Scientist: The target is a protein tyrosine phosphatase family protein from Burkholderiales: MALLLLATAPRAQGIDAPNVVPVTELLVTSGQPTADALSRLGAAGFQAVIYLAPSTVHSAVQEEPALLAKQGIEFVQIPIPFATPSAGHFRTVTAALQRLKDKKVLVHCEVNMRASSMVFLHRVVTLKDEPASAFAFVTRVWSPRGPWRTLIEEQLRESGIRFELL

The starting nanobody, numbered sequentially rather than by an antibody scheme, is: EVQLQESGGGLVQAGGSLRLSCAASGSSIDGLSMGWYRQAPGKQREVVAVITDDGNTHYVDSVKGRFTISRDNAKNTVYLQMNSLKPEDTAVYYCNVLDVDSGSDSEWGKGTLVTVSS

The predicted pose of the binder on its target:
Amino acid sequence: MALLLLATAPRAQGIDAPNVVPVTELLVTSGQPTADALSRLGAAGFQAVIYLAPSTVHSAVQEEPALLAKQGIEFVQIPIPFATPSAGHFRTVTAALQRLKDKKVLVHCEVNMRASSMVFLHRVVTLKDEPASAFAFVTRVWSPRGPWRTLIEEQLRESGIRFELL
Amino acid sequence: EVQLQESGGGLVQAGGSLRLSCAASGSSIDGLSMGWYRQAPGKQREVVAVITDDGNTHYVDSVKGRFTISRDNAKNTVYLQMNSLKPEDTAVYYCNVLDVDSGSDSEWGKGTLVTVSS
């Protein structure tokens, strides 16, 4: 019996999606995976997907819920219009991530701007991770601006966390 | 609102090249992330290449190494250079915005048909 050990290798780098960022062994952020990539998430060990874009965005894969259900992967959609992110959206995202803390989760949107920003807030505000270290996983994707920068600054301030997004 | 017009498609033999253009009007693409999408017959429209507002690019695996997305903000235009074309690349190609009011900022153009014969 050869080598069950090689089946434990992380497959996160194999996701065909924009801006894939492995945050931890159990948490990956990305843009929209292709339909084929979604079909392979179970083989890569993913147990849940949190989708942060409205179903009306240009990149949406209509079959995504069905493709995930066939693999026994939990699908959680928390649609966030890009122009109007809110504290309520953050509360919903962080609650879902807390519930799923022991599962391998993909959090994604179109190009990872929503996902990277919400996961940053989860790590810093909810998990109390060090902000500069956590923010490095955002800056690989983008420099938050407009209402996303405002939301991040507000949530950090309300939580007593001093960190400048520069 | 941004209005988009794709061009440059056509019939080409496998192994050939095409350059697609996406002319934007109505407002500037400067500051927007842009993408090329394609829709093959009977399939859903899917992203194939992305260029962010700061110039970073991403390609789906099926086109990586063969396609190059670029932008010329002064001409308000996005390009897709397609080399080493395969019959599987046959689709209508579209451009549009991503992750910046994408559902509300623009409608799809007519697209440009690329047919790759074997």
């Amino acid at each position: 019996m050869a080598l069950l050990l090689l089946a434990t290798a992380p497959r996160a780098q194999g996701i065909d999606a924009p801006n894939v960022v492995p945050v931890t062994e159990l948490l990956v952020t990305s843009g929209q995976p292709t339909a084929d990539a979604l079909s392979r998430l179970g083989a890569a060990g993913f147990q849940a997907v949190i989708y942060l874009a409205p179903s009306t965005v240009h990149s949406a894969v209509q079959e995504e819920p069905a493709l995930l259900a066939k693999q026994g992967i939990e699908f959680v959609q928390i649609p966030i219009p890009f122009a109007t992110p809110s504290a309520g959206h953050f509360r919903t995202v962080t609650a879902a991530l807390q519930r799923l803390k022991d599962k391998k989760v993909l959090v994604h949107c179109e190009v990872n701007m929503r996902a990277s920003s919400m996961v940053f807030l989860h790590r810093v505000v909810t998990l109390k991770d060090e902000p500069a270290s956590a923010f490095a996983f955002v800056t690989r994707v983008w420099s938050p601006r407009g209402p996303w920068r405002t939301l991040i600054e507000e949530q950090l301030r309300e939580s007593g966390i001093r960190f400048e997004l520069l | 609102e941004v209005q988009l017009q794709e061009s440059g498609g056509g019939l080409v033999q496998a192994g050939g090249s095409l350059r697609l253009s996406c002319a934007a009007s109505g407002s500037s693409i400067d500051g927007l992330s842009m993408g090329w999408y394609r829709q093959a017959p009977g399939k859903q429209r899917e992203v194939v290449a992305v260029i962010t507002d700061d110039g970073n690019t991403h390609y789906v695996d099926s086109v990586k190494g063969r396609f190059t997305i670029s932008r010329d903000n002064a001409k308000n235009t996005v390009y897709l250079q397609m080399n080493s074309l395969k019959p599987e690349d046959t689709a209508v190609y579209y451009c549009n915005v991503l992750d910046v009011d994408s559902g509300s900022d623009s409608e799809w153009g007519k697209g440009t048909l690329v047919t790759v014969s074997s």

How does it sit?

Colleague: Every structure and binding outcome here comes from prediction, with nothing measured. The nanobody mainly meets target loops. Its CDR3 touches target H58, F82, E110, V111 and M113, with framework Y37 and W108 also against that histidine. In CDR2, D53 forms a salt bridge with target R145, and the binder's own H58 rests on target A17 and P18.

Scientist: What happens with V50R in CDR2, plus V100T, D101N and S102R in CDR3?

Colleague: Predicted binding is much weaker, and no reliable pose emerges. Binder V50 originally grazes target P18 and V111, V100 lies against F82, and S102 makes a backbone hydrogen bond to target H58. The arginines may be too bulky, but the swaps can't be judged separately.

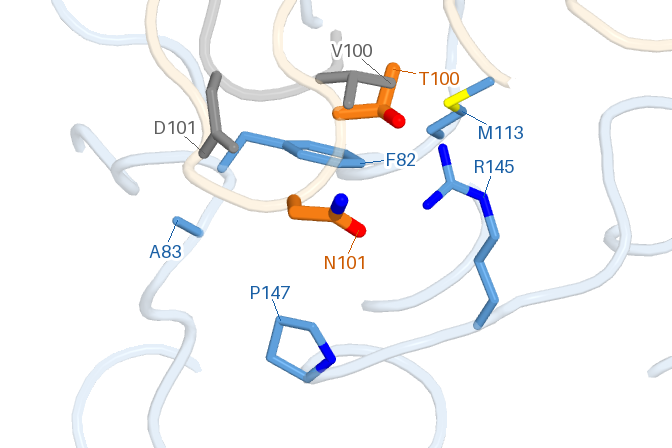
V100T and D101N are overlaid on the earlier pose near target F82, A83 and M113, with old side chains gray, new ones orange and target residues blue. Only one of the repeated predictions is pictured each time, with dashes for its possible hydrogen bonds; the text counts only contacts that most of the models share.

Scientist: And N96K, L98I, D99E and D101G, all in CDR3?

Colleague: That variant is predicted to bind far more weakly, with no dependable placement. It alters binder N96, which hydrogen-bonds to target H58, along with L98 on V111 and D99 beside E110 and M113. Changing so much of the loop may disturb its fit.

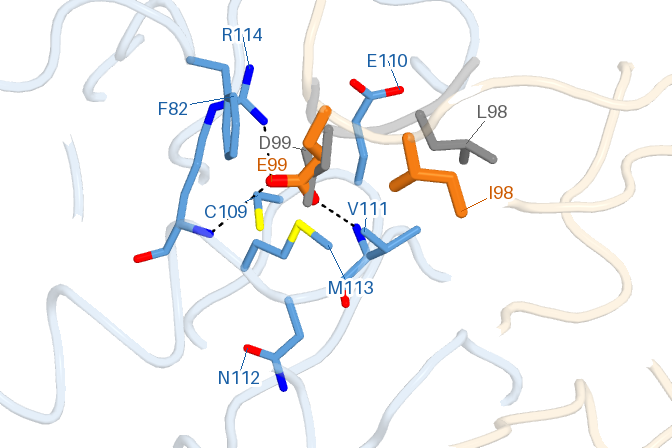
D99E and L98I are shown with target F82, E110, V111, M113 and R114.

Scientist: What about N96T alone?

Colleague: Predicted binding is stronger, so this becomes the working design. Threonine keeps both the hydrogen bond and the packing with target H58. Elsewhere, binder S33 gains contact with V111 and V50 with P18, while Y37 leaves the target histidine. The shorter polar side chain may let the binder settle better.

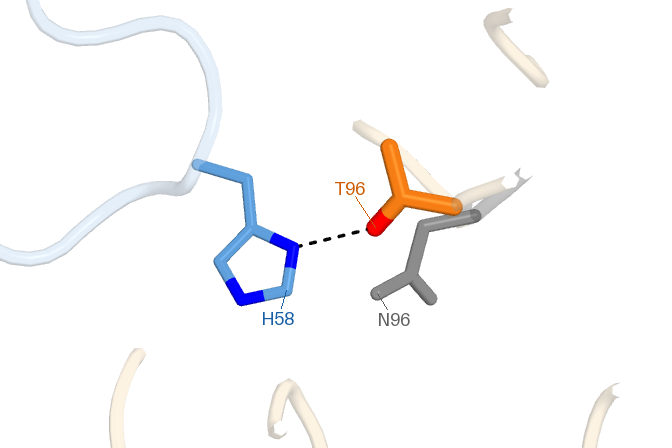
N96T is shown beside target H58.

Scientist: On that background, how do V50I, N56Y, D101Q and S102N fare?

Colleague: They make predicted binding much weaker. Binder I50 still rests on target P18, and Y56 gains hydrogen bonds to N19. But Q101 loses the aspartate's packing on P81 and hydrogen bond to the F82 backbone, and N102 has no lasting contact. Binder D99 also leaves M113. The CDR3 losses may outweigh the tyrosine's gains.

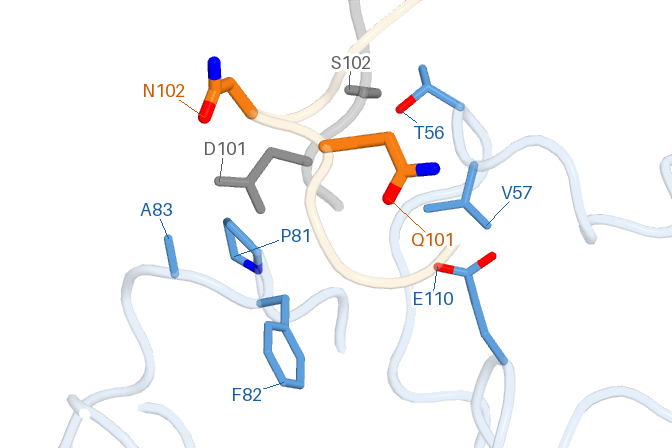
D101Q and S102N appear with target T56, V57, P81 and F82.

Scientist: What does D53W do in CDR2?

Colleague: Predicted binding is about the same, and the working design keeps D53. Tryptophan trades the salt bridge with target R145 for packing against M113, W142 and R145. The exchange seems roughly even, suggesting that this position needn't be charged.

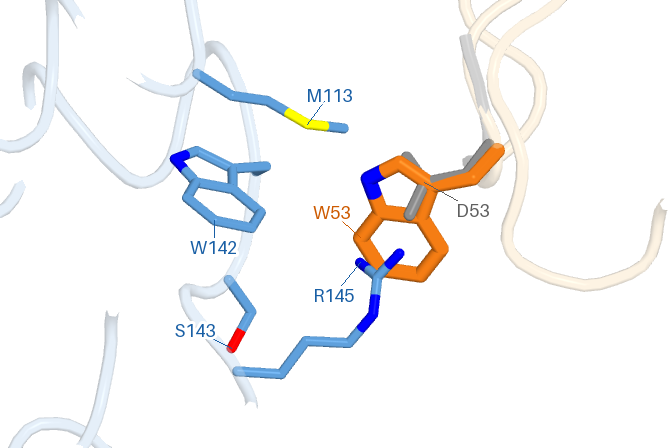
D53W is drawn with target M113, W142 and R145.

Scientist: How about T96I, D99Y, V100K and S102R?

Colleague: The prediction is for far weaker binding, with no trustworthy pose. Isoleucine cannot make the hydrogen bond from binder T96 to target H58, and tyrosine cannot keep D99's salt bridge with R114. The rest add bulk and positive charge. Any of these could contribute.

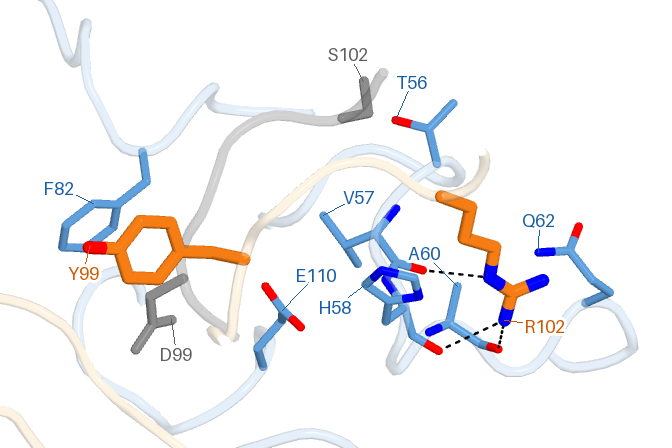
D99Y and S102R are shown near target V57, H58, F82 and E110.

Scientist: And V50R by itself?

Colleague: Predicted binding becomes much weaker, and the pose is uncertain. Binder V50 sits against target P18, a nonpolar ring that offers a long, charged arginine no partner. Crowding or burial of the charge is a likely cause. This swap could also account for the first variant's result.

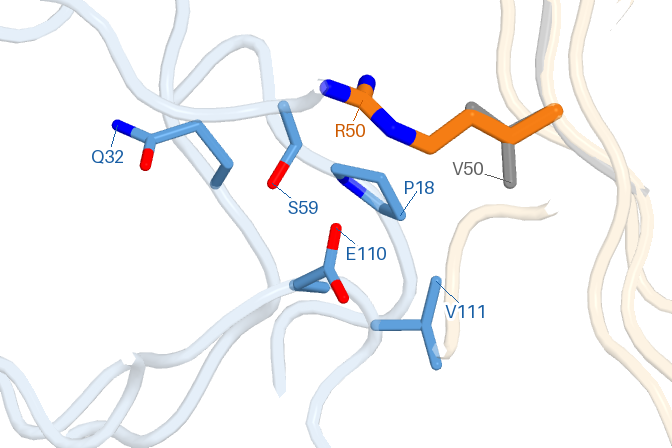
V50R is overlaid on the earlier pose near target P18, E110 and V111.

Scientist: What about L98Y in CDR3?

Colleague: Binding is predicted to be far weaker, without a convincing pose. Binder L98 fits against target E110 and V111. Tyrosine brings a rigid ring and a hydroxyl, and I infer that the space doesn't accommodate them.

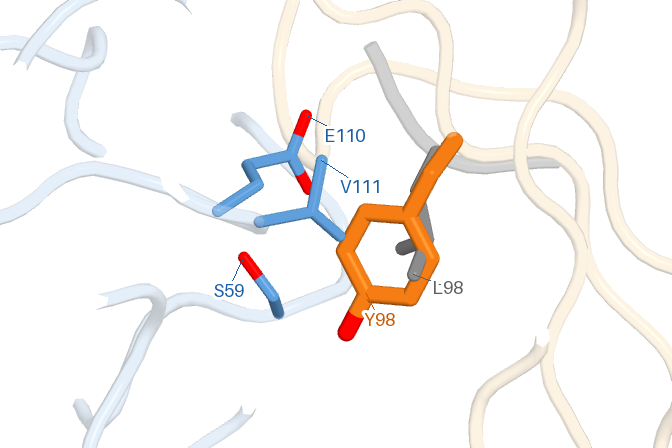
L98Y is superimposed on the earlier pose beside target S59, E110 and V111.

Scientist: And L98W?

Colleague: This too gives much weaker predicted binding and no reliable placement. Tryptophan has no hydroxyl but is larger still, so bulk or shape against target E110 and V111 is the simplest explanation for both aromatics.

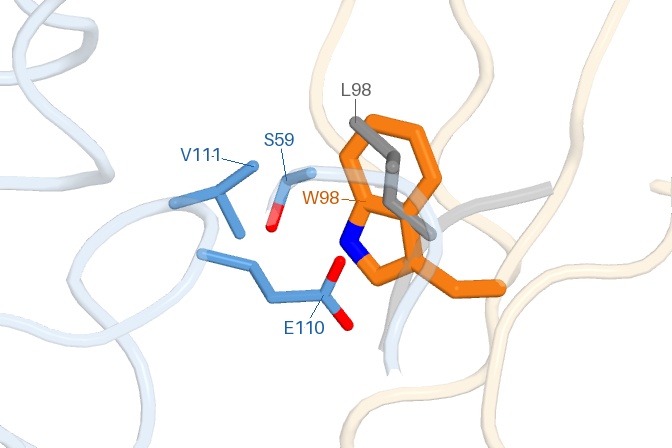
L98W is laid over the earlier pose with target S59, E110 and V111.

Scientist: What comes of S33Y in CDR1, together with D54S, N56F and D101N?

Colleague: A large weakening of predicted binding, with the pose unresolved. Binder S33 touches target V111, where a ring might crowd. D54 and N56 only skim the area around target V141, while D101 holds P81 and the F82 backbone. No single swap can be blamed.

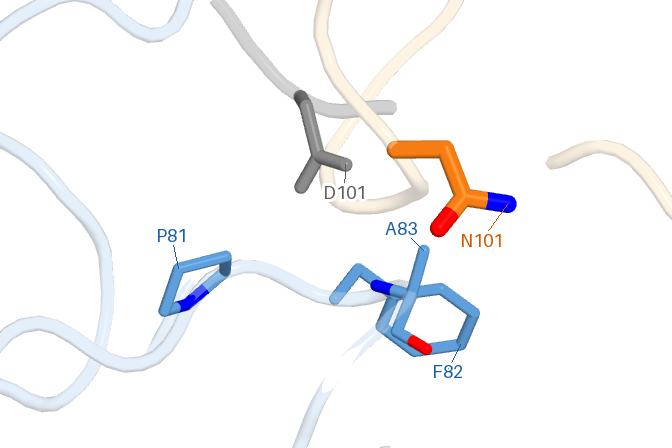
D101N is overlaid on the earlier pose near target P81, F82 and A83.

Scientist: How does D53M do?

Colleague: Predicted binding is much stronger, and M53 joins T96 in the working design. Methionine gives up the salt bridge and lies against target M113, W142 and R145. Neighboring binder D54 takes over the bridge to R145 and touches W142, while T52 reaches V111. A few contacts go, including binder L98 on V111. Tryptophan touches the same residues as methionine, so those contacts don't explain the difference; a flexible side chain may simply fit better.

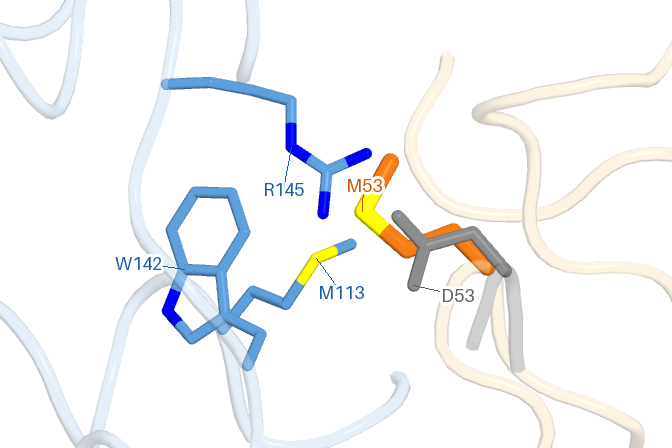
D53M is shown with target M113, W142 and R145.

Scientist: And M53E from there?

Colleague: It is predicted to bind more weakly, so methionine stays. Glutamate keeps contact with target M113 and forms a salt bridge with R145, but loses W142. Binder D54 also loses W142 and its own bridge. Covering this greasy patch appears to be worth more than pairing charges from position 53.

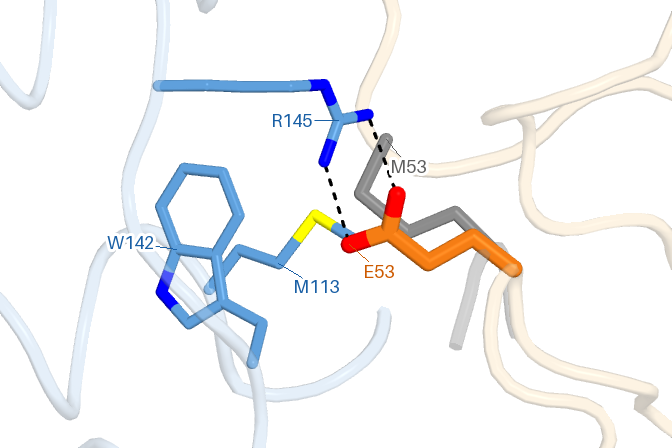
M53E is drawn beside target M113, W142 and R145.

Scientist: What about V50D, T96S, L98I and D101S?

Colleague: Predicted binding turns far weaker, and no credible pose results. The variant puts a charge where binder V50 meets target P18, and removes D101's salt bridge with R114. It also trims T96 at target H58 and reshapes L98 at E110. The charge changes are plausible causes, though neither is isolated.

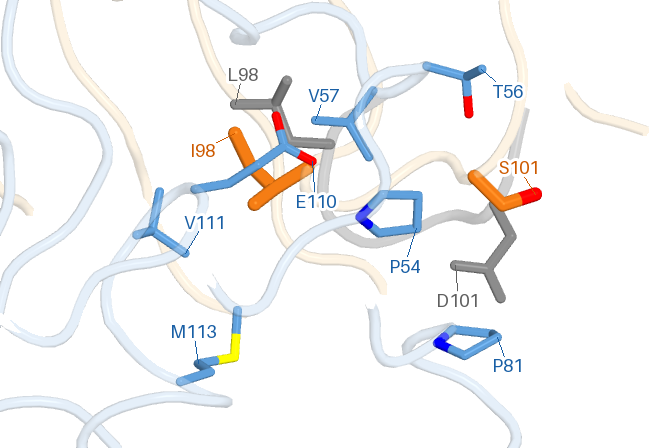
D101S and L98I appear with target P81, E110, V111 and M113.

Scientist: And V100T alone?

Colleague: Predicted binding is essentially unchanged, and the swap isn't kept. Binder V100 only brushes target E110, and threonine only brushes F82. With similar shapes and so little contact, the added hydroxyl probably matters little.

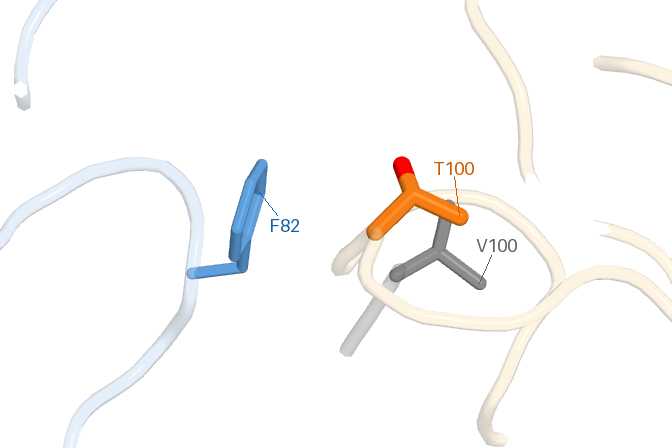
V100T is shown next to target F82.

Scientist: What happens with binder swaps D54L, H58F, D99G and V100T?

Colleague: Together they give stronger predicted binding, and all enter the working design. L54 lies on target V141, giving up the aspartate's contacts with W142, S143 and R145. F58 loses the histidine's hydrogen bonds but covers target D16, A17, P18 and now T34. G99 drops the salt bridge with R114 and the packing on F82 and M113, yet removes a negative charge near E110 and hydrogen-bonds through its backbone to E110 and R114. T100 settles on F82, binder K64 pairs with D16, and L98 regains V111. Nonpolar packing and reduced repulsion may both help, but the credit belongs to the set.

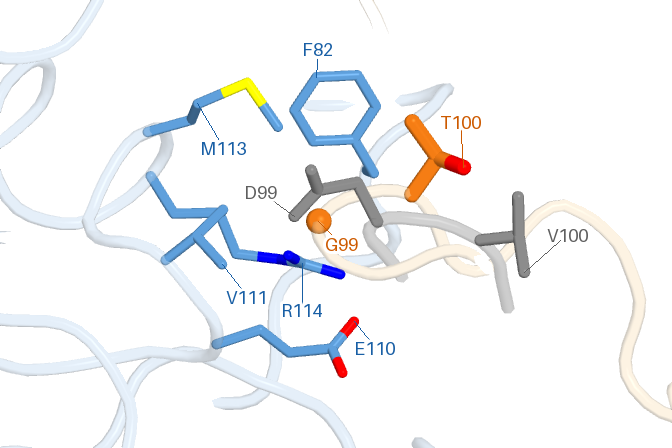
D99G and V100T are shown with target F82, E110, M113 and R114.

Scientist: How about V50I on its own?

Colleague: There is no real change in predicted binding, so valine stays. Isoleucine rests on target P18 just as valine does. A slightly larger nonpolar group seems tolerated, which hints that other swaps caused the loss in the earlier variant containing I50.

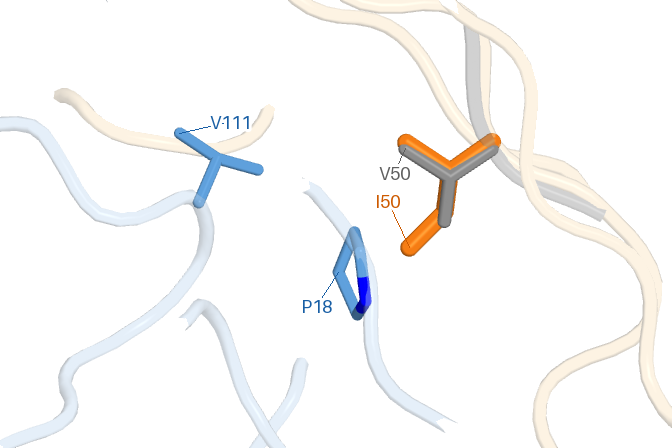
V50I is drawn with target P18 and V111.

Scientist: And M53L, N56Y, D101E and S106D?

Colleague: Predicted binding stays about level, and the working design is unchanged. Binder L53 covers target M113 and W142 as methionine does, and Y56 remains marginal. E101 loses the aspartate's hold on P81, the F82 backbone and R114, while D106 gains a backbone hydrogen bond to target H58. Gains and losses may cancel.

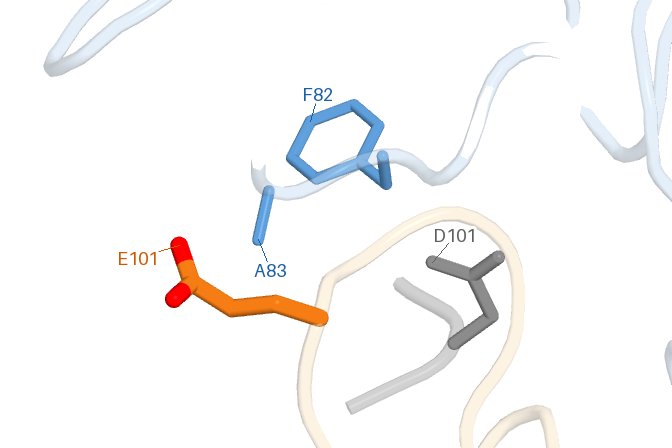
D101E is shown near target F82 and A83, with the old binder laid onto the new pose.

Scientist: Which design comes out best overall?

Colleague: The one carrying D53M, D54L, H58F, N96T, D99G and V100T. Its predicted binding is much stronger than the start's, and its modelled interface is confident. Its sequence is: EVQLQESGGGLVQAGGSLRLSCAASGSSIDGLSMGWYRQAPGKQREVVAVITMLGNTFYVDSVKGRFTISRDNAKNTVYLQMNSLKPEDTAVYYCTVLGTDSGSDSEWGKGTLVTVSS

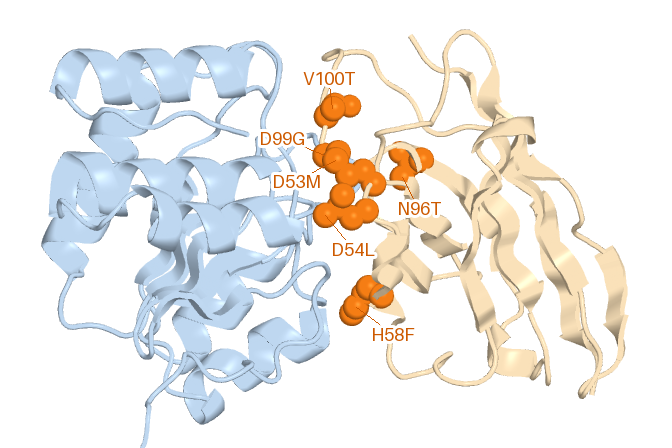
The whole final complex shows the target in pale blue, the binder in pale orange and side chains that differ from the start as orange spheres.

Scientist: So what does this target want from a binder?

Colleague: The predictions favor a flexible nonpolar side chain at binder position 53, over target M113 and W142, and a small hydrogen-bonding threonine at 96, against target H58. Position 50 suits valine or isoleucine on P18, and 98 suits leucine on V111. L54, F58, G99 and T100 are favored as a group, providing packing on V141, the D16 to P18 loop and F82, plus backbone bonds to E110 and R114. Binder D101 links to P81, F82 and R114, though a variant with glutamate there holds level.

The predictions argue against arginine at 50, tyrosine or tryptophan at 98, and acids at 53. Variants that remove the charge at 101 also fare poorly, but always alongside other swaps, so that warning is less certain.